Nanobody designs against the antibiotic biosynthesis monooxygenase of Actinobacillus delphinicola

Target sequence: MSIVLIATIRAKAEFRDEIKTACEQMVKPSLADRGCEAYRLHLNTKDANEFVFYEVWQDASAIEAHNQSAHFQKFLSEIDGKCESVEIKELALI

Starting nanobody, numbered sequentially along the chain: QVQLVESGGSLVQPGGSLRLSCAASGRTYIILLMGWFRQAPGKEREFVAAINWNGGSTNYADSAKGRFTLSRDNTKNTVYLQMNSLKPDDTAVYYCAASNTLSKTVREEDFAYWGQGTQVTVSS

Backbone model:
Amino acid sequence: MSIVLIATIRAKAEFRDEIKTACEQMVKPSLADRGCEAYRLHLNTKDANEFVFYEVWQDASAIEAHNQSAHFQKFLSEIDGKCESVEIKELALI
Amino acid sequence: QVQLVESGGSLVQPGGSLRLSCAASGRTYIILLMGWFRQAPGKEREFVAAINWNGGSTNYADSAKGRFTLSRDNTKNTVYLQMNSLKPDDTAVYYCAASNTLSKTVREEDFAYWGQGTQVTVSS
């Protein structure tokens, strides 16, 4: 059963463009990760500092491998200290 | 469904050391922050230390600075609290906690997942 994640990244205003670039660079490599079924980046139309990933993964092991990937680790280092908040939710279809 | 299991609570003499462990299981891929809180009898639960899952950044309460070290094992979803130079005032139930939110300030209300607690007693 696929796993749906919503990751919300709220950039500090002074780092917004840097965070946007880091988020954009995640899309192509993440789509190539084994078990990735969707990986889409969105901007909140009412808050230019808020970036949202919609992710669908085949199973938990795919997410675990993604979290250990070089592109994910690079992303974490690039955003460290530059966000107001980060949140990850898992969703179930109802 | 994230489960947190603490271990390592014990009776120790003043000046002694103790290492607490907290293992996370279940849907751990949503965890961004893990940490420790403690509660002495008749007192409010208080923050001790927290570590970012992904960045390795740590935050310590003033009472823990210089005496406690929080670390994590990236391969086991486990955090460790090394407590040195223990004092009777450190006597409490220590709770592991985890959050799917990471923000500038560590706040108790941000922690959605809690363990059952492990007792630490510092007494001669």

All structures here were modeled, so every binding effect is a prediction, not a measurement.

1. The first candidate combined L32D in CDR1 with L102K and K104N in CDR3. Leu32 had rested against the target's Val86, Glu87 and Ile88, Leu102 had paired backbones with Val86, and Lys104 had touched Lys12 and held Glu84 by a salt bridge and backbone hydrogen bond. The combination was predicted to be strongly deleterious, leaving the starting design as the reference. No reliable pose emerged. Charge beside hydrophobic strand residues and removal of the salt bridge were both plausible causes.

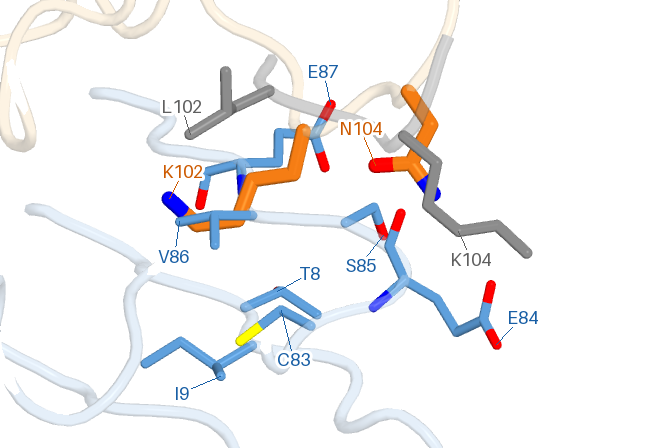
L102K and K104N laid onto the reference pose near target Glu84 to Glu87, with old side chains gray, new ones orange and target residues blue. In every panel, a dashed line is a polar contact in that particular model; some don't hold up in repeat predictions, and the text doesn't count them.

2. N100R and S103N altered CDR3, where Asn100 had hydrogen-bonded to the backbone of target Ile88 and Ser103 had grazed Glu84 and Ser85. The pair was predicted to be neutral and was not kept. Both new residues reproduced the old contacts, suggesting that backbone bonding at position 100 could accommodate a longer polar side chain.

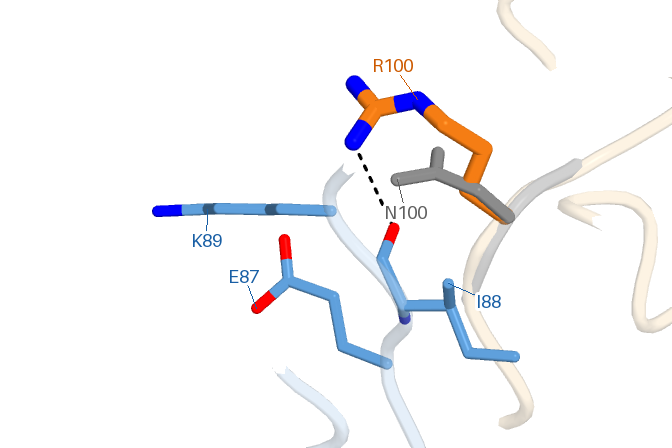
N100R beside target Glu87, Ile88 and Lys89.

3. R27H and Y29N in CDR1 accompanied S57Y in CDR2. Arg27 had formed a salt bridge with target Glu90, and Ser57 had brushed Asp80. Tyr29 had nestled against Ile3, Leu5, Ala60, Ile63 and Glu90, hydrogen-bonding to the last. This candidate was predicted to be severely damaging and was discarded. Its placement was uncertain, but a small polar asparagine seemed a poor substitute for a ring in that largely hydrophobic pocket.

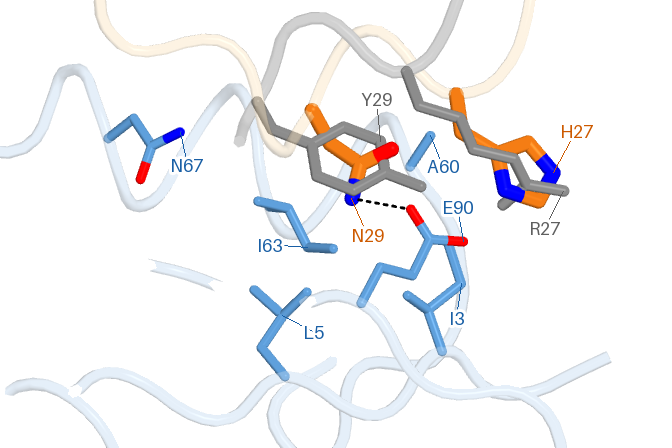
Y29N and R27H near target Ile3, Leu5, Ala60, Ile63 and Glu90.

4. L32D was next paired with L102I, replacing the leucine that lay on target Val86 to Ile88 and the one that shared a backbone hydrogen bond with Val86. A strongly deleterious effect was predicted, and the reference stood. No dependable complex formed in the model. Aspartate may have been unwelcome between hydrophobic residues and acidic Glu87, although isoleucine could also have contributed.

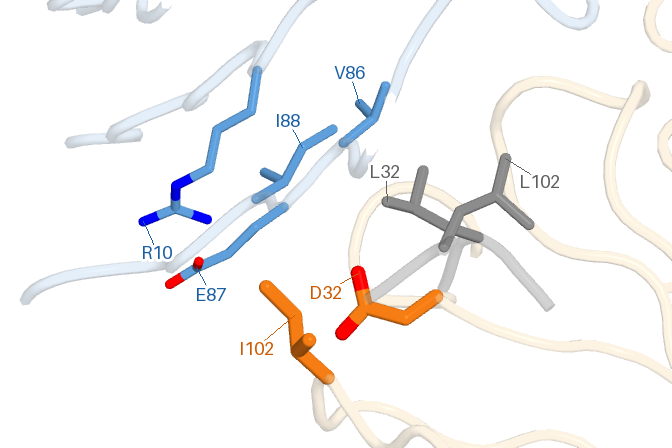
L32D and L102I near target Val86, Glu87 and Ile88.

5. N100F, T101P and L102I changed consecutive CDR3 residues. Asn100 and Leu102 had bonded to the backbones of target Ile88 and Val86, while Thr101 had lightly touched Val86 and Glu87. The set was predicted to be highly damaging and was dropped. The pose could not be established. Proline restricts the backbone and lacks an amide hydrogen, so it may have distorted the segment pairing with the target strand.

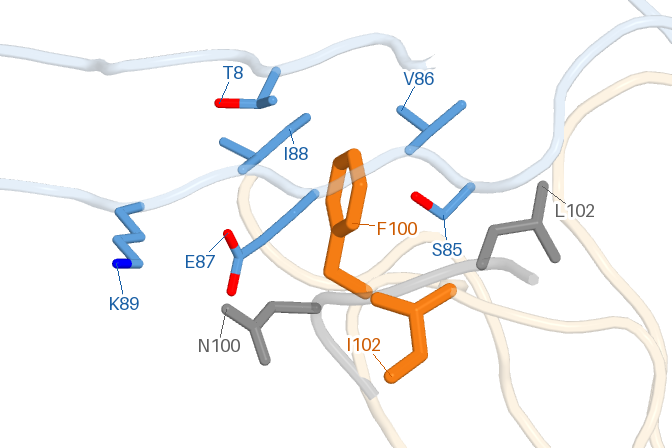
N100F and L102I laid onto the reference pose along target Ser85 to Lys89.

6. T101N, L102F and S103L replaced the CDR3 residue paired with target Val86 and its two neighbors, which had only skimmed the strand. Together they were predicted to be strongly deleterious and were not retained. Asn101 met Glu87, Leu103 met Ser85 and Phe102 kept the backbone bond, but the binder's Lys104 stopped packing against Lys12 and Glu84. The added bulk may have shifted that end of the loop.

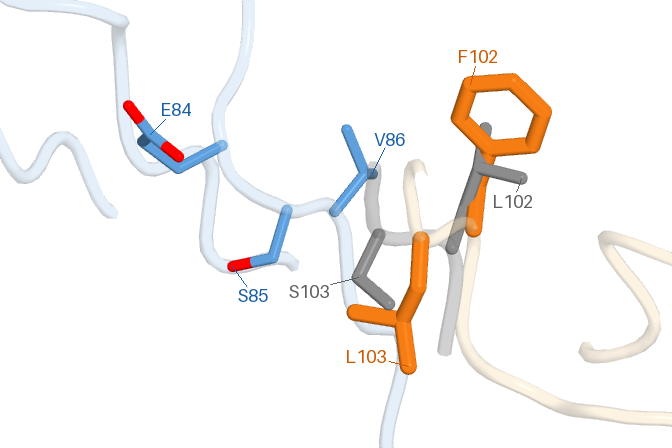
L102F and S103L beside target Glu84, Ser85 and Val86.

7. This candidate carried R27L, Y29F and N100R. Arg27 and Tyr29 had made the polar bonds to target Glu90, and Asn100 had bonded to Ile88. The prediction was severely damaging, so the reference remained. No trustworthy pose was obtained. Since Arg100 had been tolerated in candidate 2, suspicion fell on removing both groups that had bonded to Glu90.

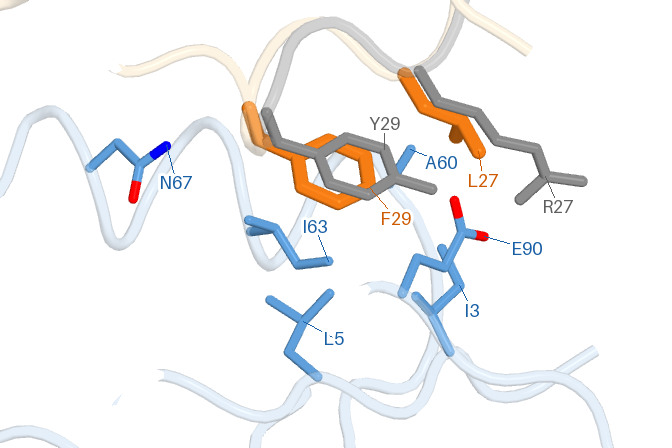
Y29F and R27L near target Leu5, Ile63 and Glu90.

8. T101R and L102V replaced the threonine with slight contact to target Val86 and Glu87 and the leucine held to Val86 through its backbone. The pair was predicted to be beneficial and became the reference. Arg101 lay against Glu87, and Val102 packed against Val86 while preserving the hydrogen bond. Complementary charge and valine's compact, strand-favoring shape could each have helped.

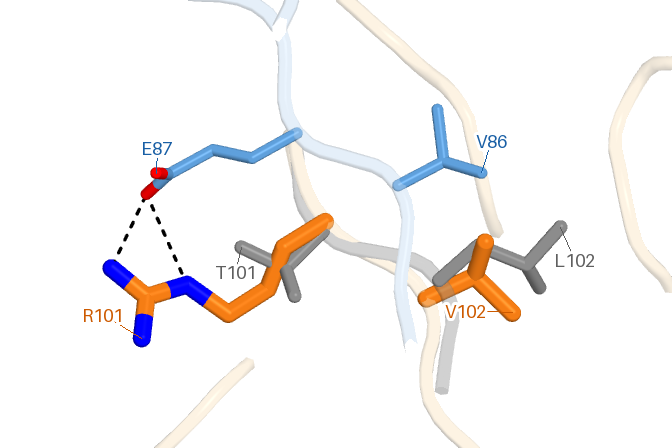
L102V and T101R against target Val86 and Glu87.

9. I30F and L32R changed two CDR1 residues that had touched target Ile88, with Leu32 also covering Val86 and Glu87. They were predicted to be damaging and were set aside. Both still reached Ile88, but Arg32 lost the other two contacts, and the binder's Tyr29 lost Ile3. The larger side chains probably seated the loop less well.

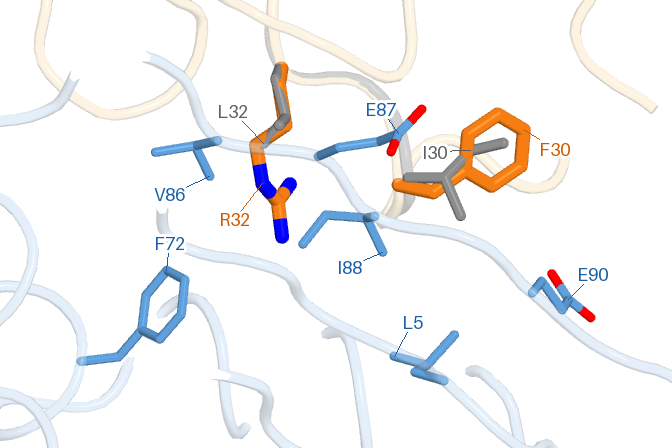
L32R and I30F near target Leu5, Val86, Glu87 and Ile88.

10. I30P and N100F approached target Ile88 from two loops, Ile30 having packed against it and Asn100 having bonded to its backbone. A strongly deleterious result was predicted, leaving the reference unchanged. Pro30 maintained contact, but Phe100 kept only the bond between backbones, and the binder's Tyr29 again lost Ile3. A side chain unable to hydrogen-bond and a stiffened CDR1 were both possible causes.

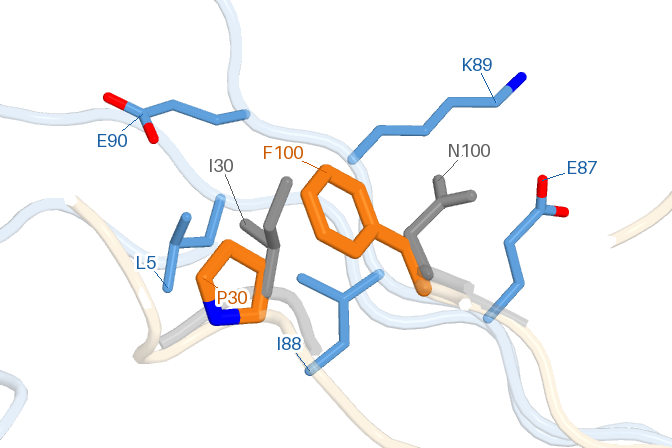
N100F and I30P around target Ile88, Lys89 and Glu90.

11. Y29V, N52D and S103R spanned all three loops. Tyr29 had filled its target pocket, Asn52 had grazed Asp80, and Ser103 had rested on Ser85 in this reference. The candidate was predicted to be highly damaging and was rejected. Val29 reached only Ile63, Asp52 had no stable contact, and Arg103 merely brushed the strand. The binder's Val102 and Lys104 also lost packing against Val86 and Glu84, so both ends of the interface appeared loosened.

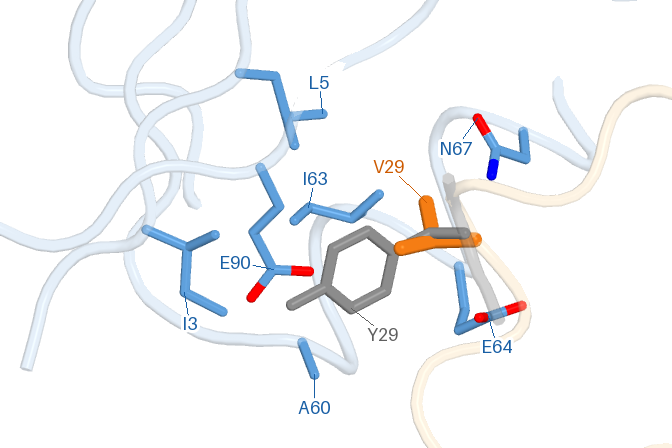
Y29V among target Ile3, Leu5, Ala60, Ile63 and Glu90.

12. Y29F, L32W and V102I replaced the tyrosine bonded to target Glu90 and two residues packed against Val86. These replacements were predicted to be strongly deleterious and were not adopted. Phe29 kept the pocket contacts without the hydrogen bond. Trp32 retained Val86 but traded Glu87 and Ile88 for Phe72 and Leu76. Ile102 kept only its backbone bond, and the binder's Ile30 lost Ile88. The new helix contacts apparently could not offset the weakened hold on the strand.

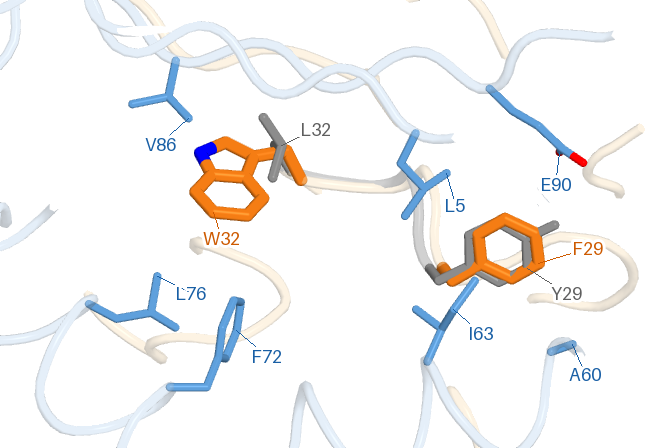
Y29F and L32W near target Leu5, Ile63, Phe72, Leu76, Val86 and Glu90.

13. R27G, N54Y and R101E removed the arginines facing target Glu90 and Glu87 and enlarged a CDR2 residue that had touched Leu76. The net effect was predicted to be deleterious, and the reference was kept. Tyr54 hydrogen-bonded to Asn67 and packed against Asn67, Phe72 and Leu76. However, Gly27 made no lasting contact and Glu101 placed negative charge beside Glu87, which may have outweighed that gain.

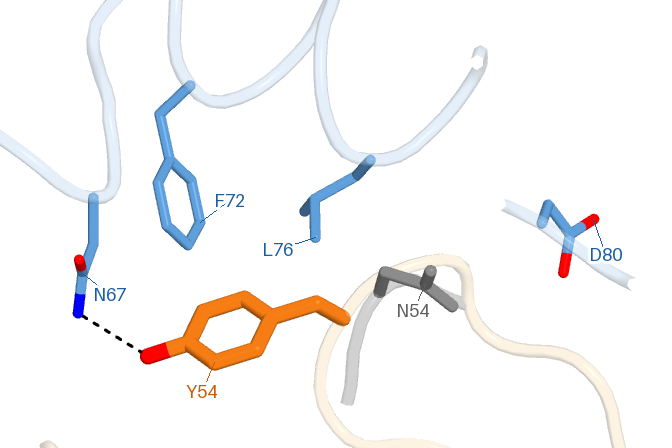
N54Y beside target Asn67, Phe72 and Leu76.

14. Y29A, I30Y and L32I reshaped CDR1, whose old residues had occupied the target's Ile3 and Leu5 pocket and covered Val86 to Ile88. This was predicted to be severely damaging and was not carried forward. Tyr30 touched Ile88 and Glu90, but Ala29 retained only Ile63, and Ile32 lost Glu87. An aromatic ring one position along seemed unable to compensate for the emptied pocket.

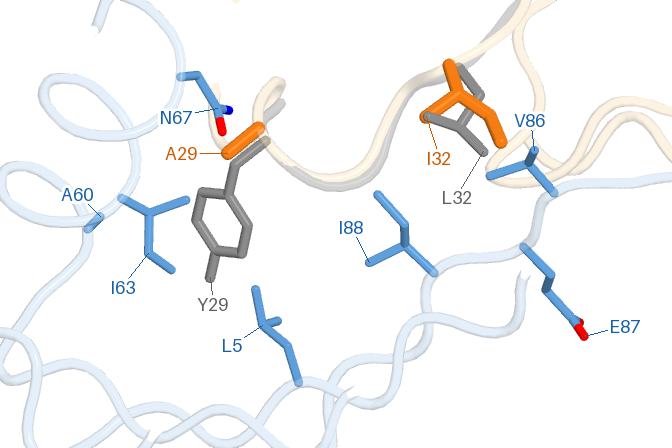
Y29A and L32I near target Leu5, Ile63, Val86 and Ile88.

15. N54Y returned with N100Q and K104R. Asn54 had touched target Leu76, Asn100 had bonded to Ile88, and Lys104 had engaged Lys12 and Glu84. The trio was predicted to be advantageous and became the reference. Tyr54 again reached Asn67, Phe72 and Leu76, and Gln100 added packing against Ile88 to the existing bonds. Arg104 preserved the Glu84 interactions, though near the like-charged Lys12. Broader coverage without lost bonds was the likely explanation.

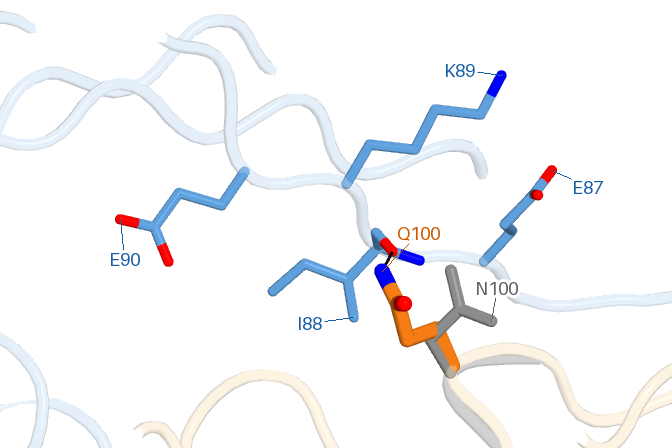
N100Q along target Glu87 to Glu90.

16. R27Q, I30L and G55R followed. Arg27 had formed the salt bridge with target Glu90, Ile30 now only grazed Ile88 and Glu90, and Gly55 in CDR2 had no steady partner. A beneficial effect was predicted, making this the new reference. Gln27 hydrogen-bonded to Glu90, and Leu30 remained peripheral. Arg55 lay across Leu76, Ser77 and Asp80 and formed a salt bridge with Asp80, a plausible but unisolated source of the gain.

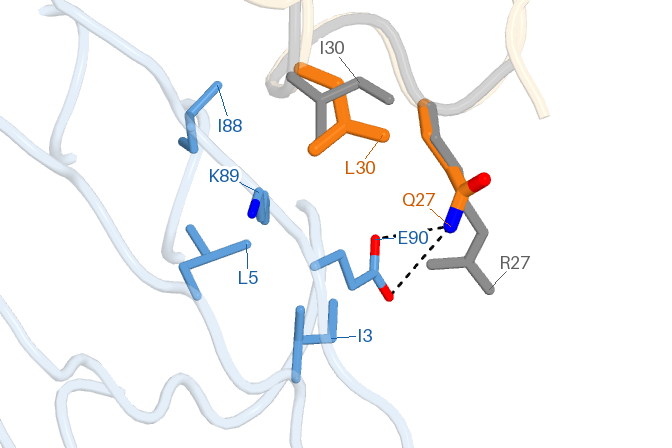
I30L and R27Q near target Leu5, Ile88, Lys89 and Glu90.

17. L30A, L32G and V102L replaced the lightly engaged Leu30 and two residues packed on the target strand, Leu32 at Val86 to Ile88 and Val102 at Val86. The candidate was predicted to be highly deleterious and was discarded. No reliable pose was found. Leucine had occupied position 102 in the starting design, so stripping hydrophobic bulk from CDR1 seemed the likelier cause.

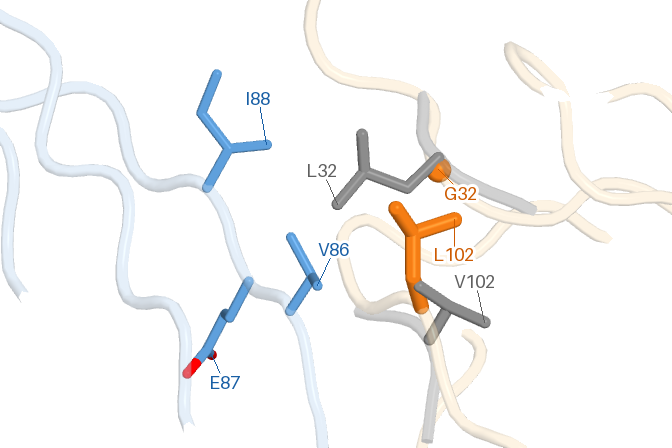
V102L and L32G laid onto the reference pose beside target Val86, Glu87 and Ile88.

18. Y54F, Q100N and V102L changed the tyrosine hydrogen-bonded to target Asn67 and the residues paired with Ile88 and Val86. They were predicted to be tolerated, with no clear gain, and the reference stayed. Phe54 kept its packing without the hydrogen bond, Asn100 kept both bonds, and Leu102 kept its backbone bond but lost packing. The binder's Leu30 gained contact with Lys89. The Tyr54 hydroxyl and Val102 packing therefore appeared dispensable in this setting.

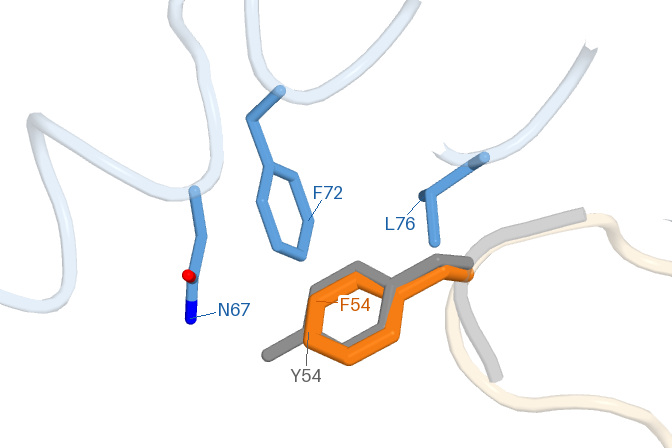
Y54F beside target Asn67, Phe72 and Leu76.

The best design overall was candidate 16, carrying R27Q, I30L, N54Y, G55R, N100Q, T101R, L102V and K104R. It was predicted to bind far better than the start, with a confidently modeled interface in which Arg101 also formed a salt bridge with target Glu87.

Final sequence: QVQLVESGGSLVQPGGSLRLSCAASGQTYLILLMGWFRQAPGKEREFVAAINWYRGSTNYADSAKGRFTLSRDNTKNTVYLQMNSLKPDDTAVYYCAASQRVSRTVREEDFAYWGQGTQVTVSS

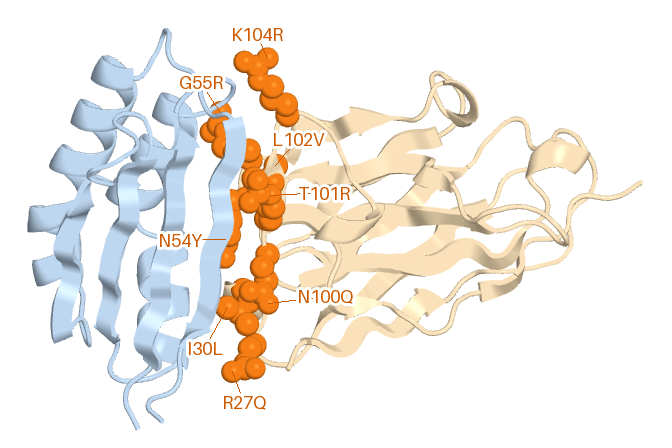
The final complex, with the target pale blue, the binder pale orange and side chains that differ from the start as orange spheres.

The predictions favored a binder whose positions 100, 102 and 104 paired backbones with target Ile88, Val86 and Glu84. Suitable side chains were glutamine or asparagine at 100, valine or leucine at 102, and positive residues at 101 and 104 facing Glu87 and Glu84. In CDR1, they favored Tyr29 filling the pocket of target Ile3, Leu5, Ala60 and Ile63 while bonding to Glu90, Leu32 covering the strand, and glutamine or arginine at 27 to engage Glu90. In CDR2, they favored an aromatic ring at 54 against target Phe72 and Leu76, and arginine at 55 reaching Asp80.

Every candidate that replaced Tyr29 or Leu32 was predicted to bind worse, as were those with proline at 30 or 101, phenylalanine at 100, or an acidic residue facing target Glu87. Because replacements always came in groups, these cautions applied most firmly to the combinations tried.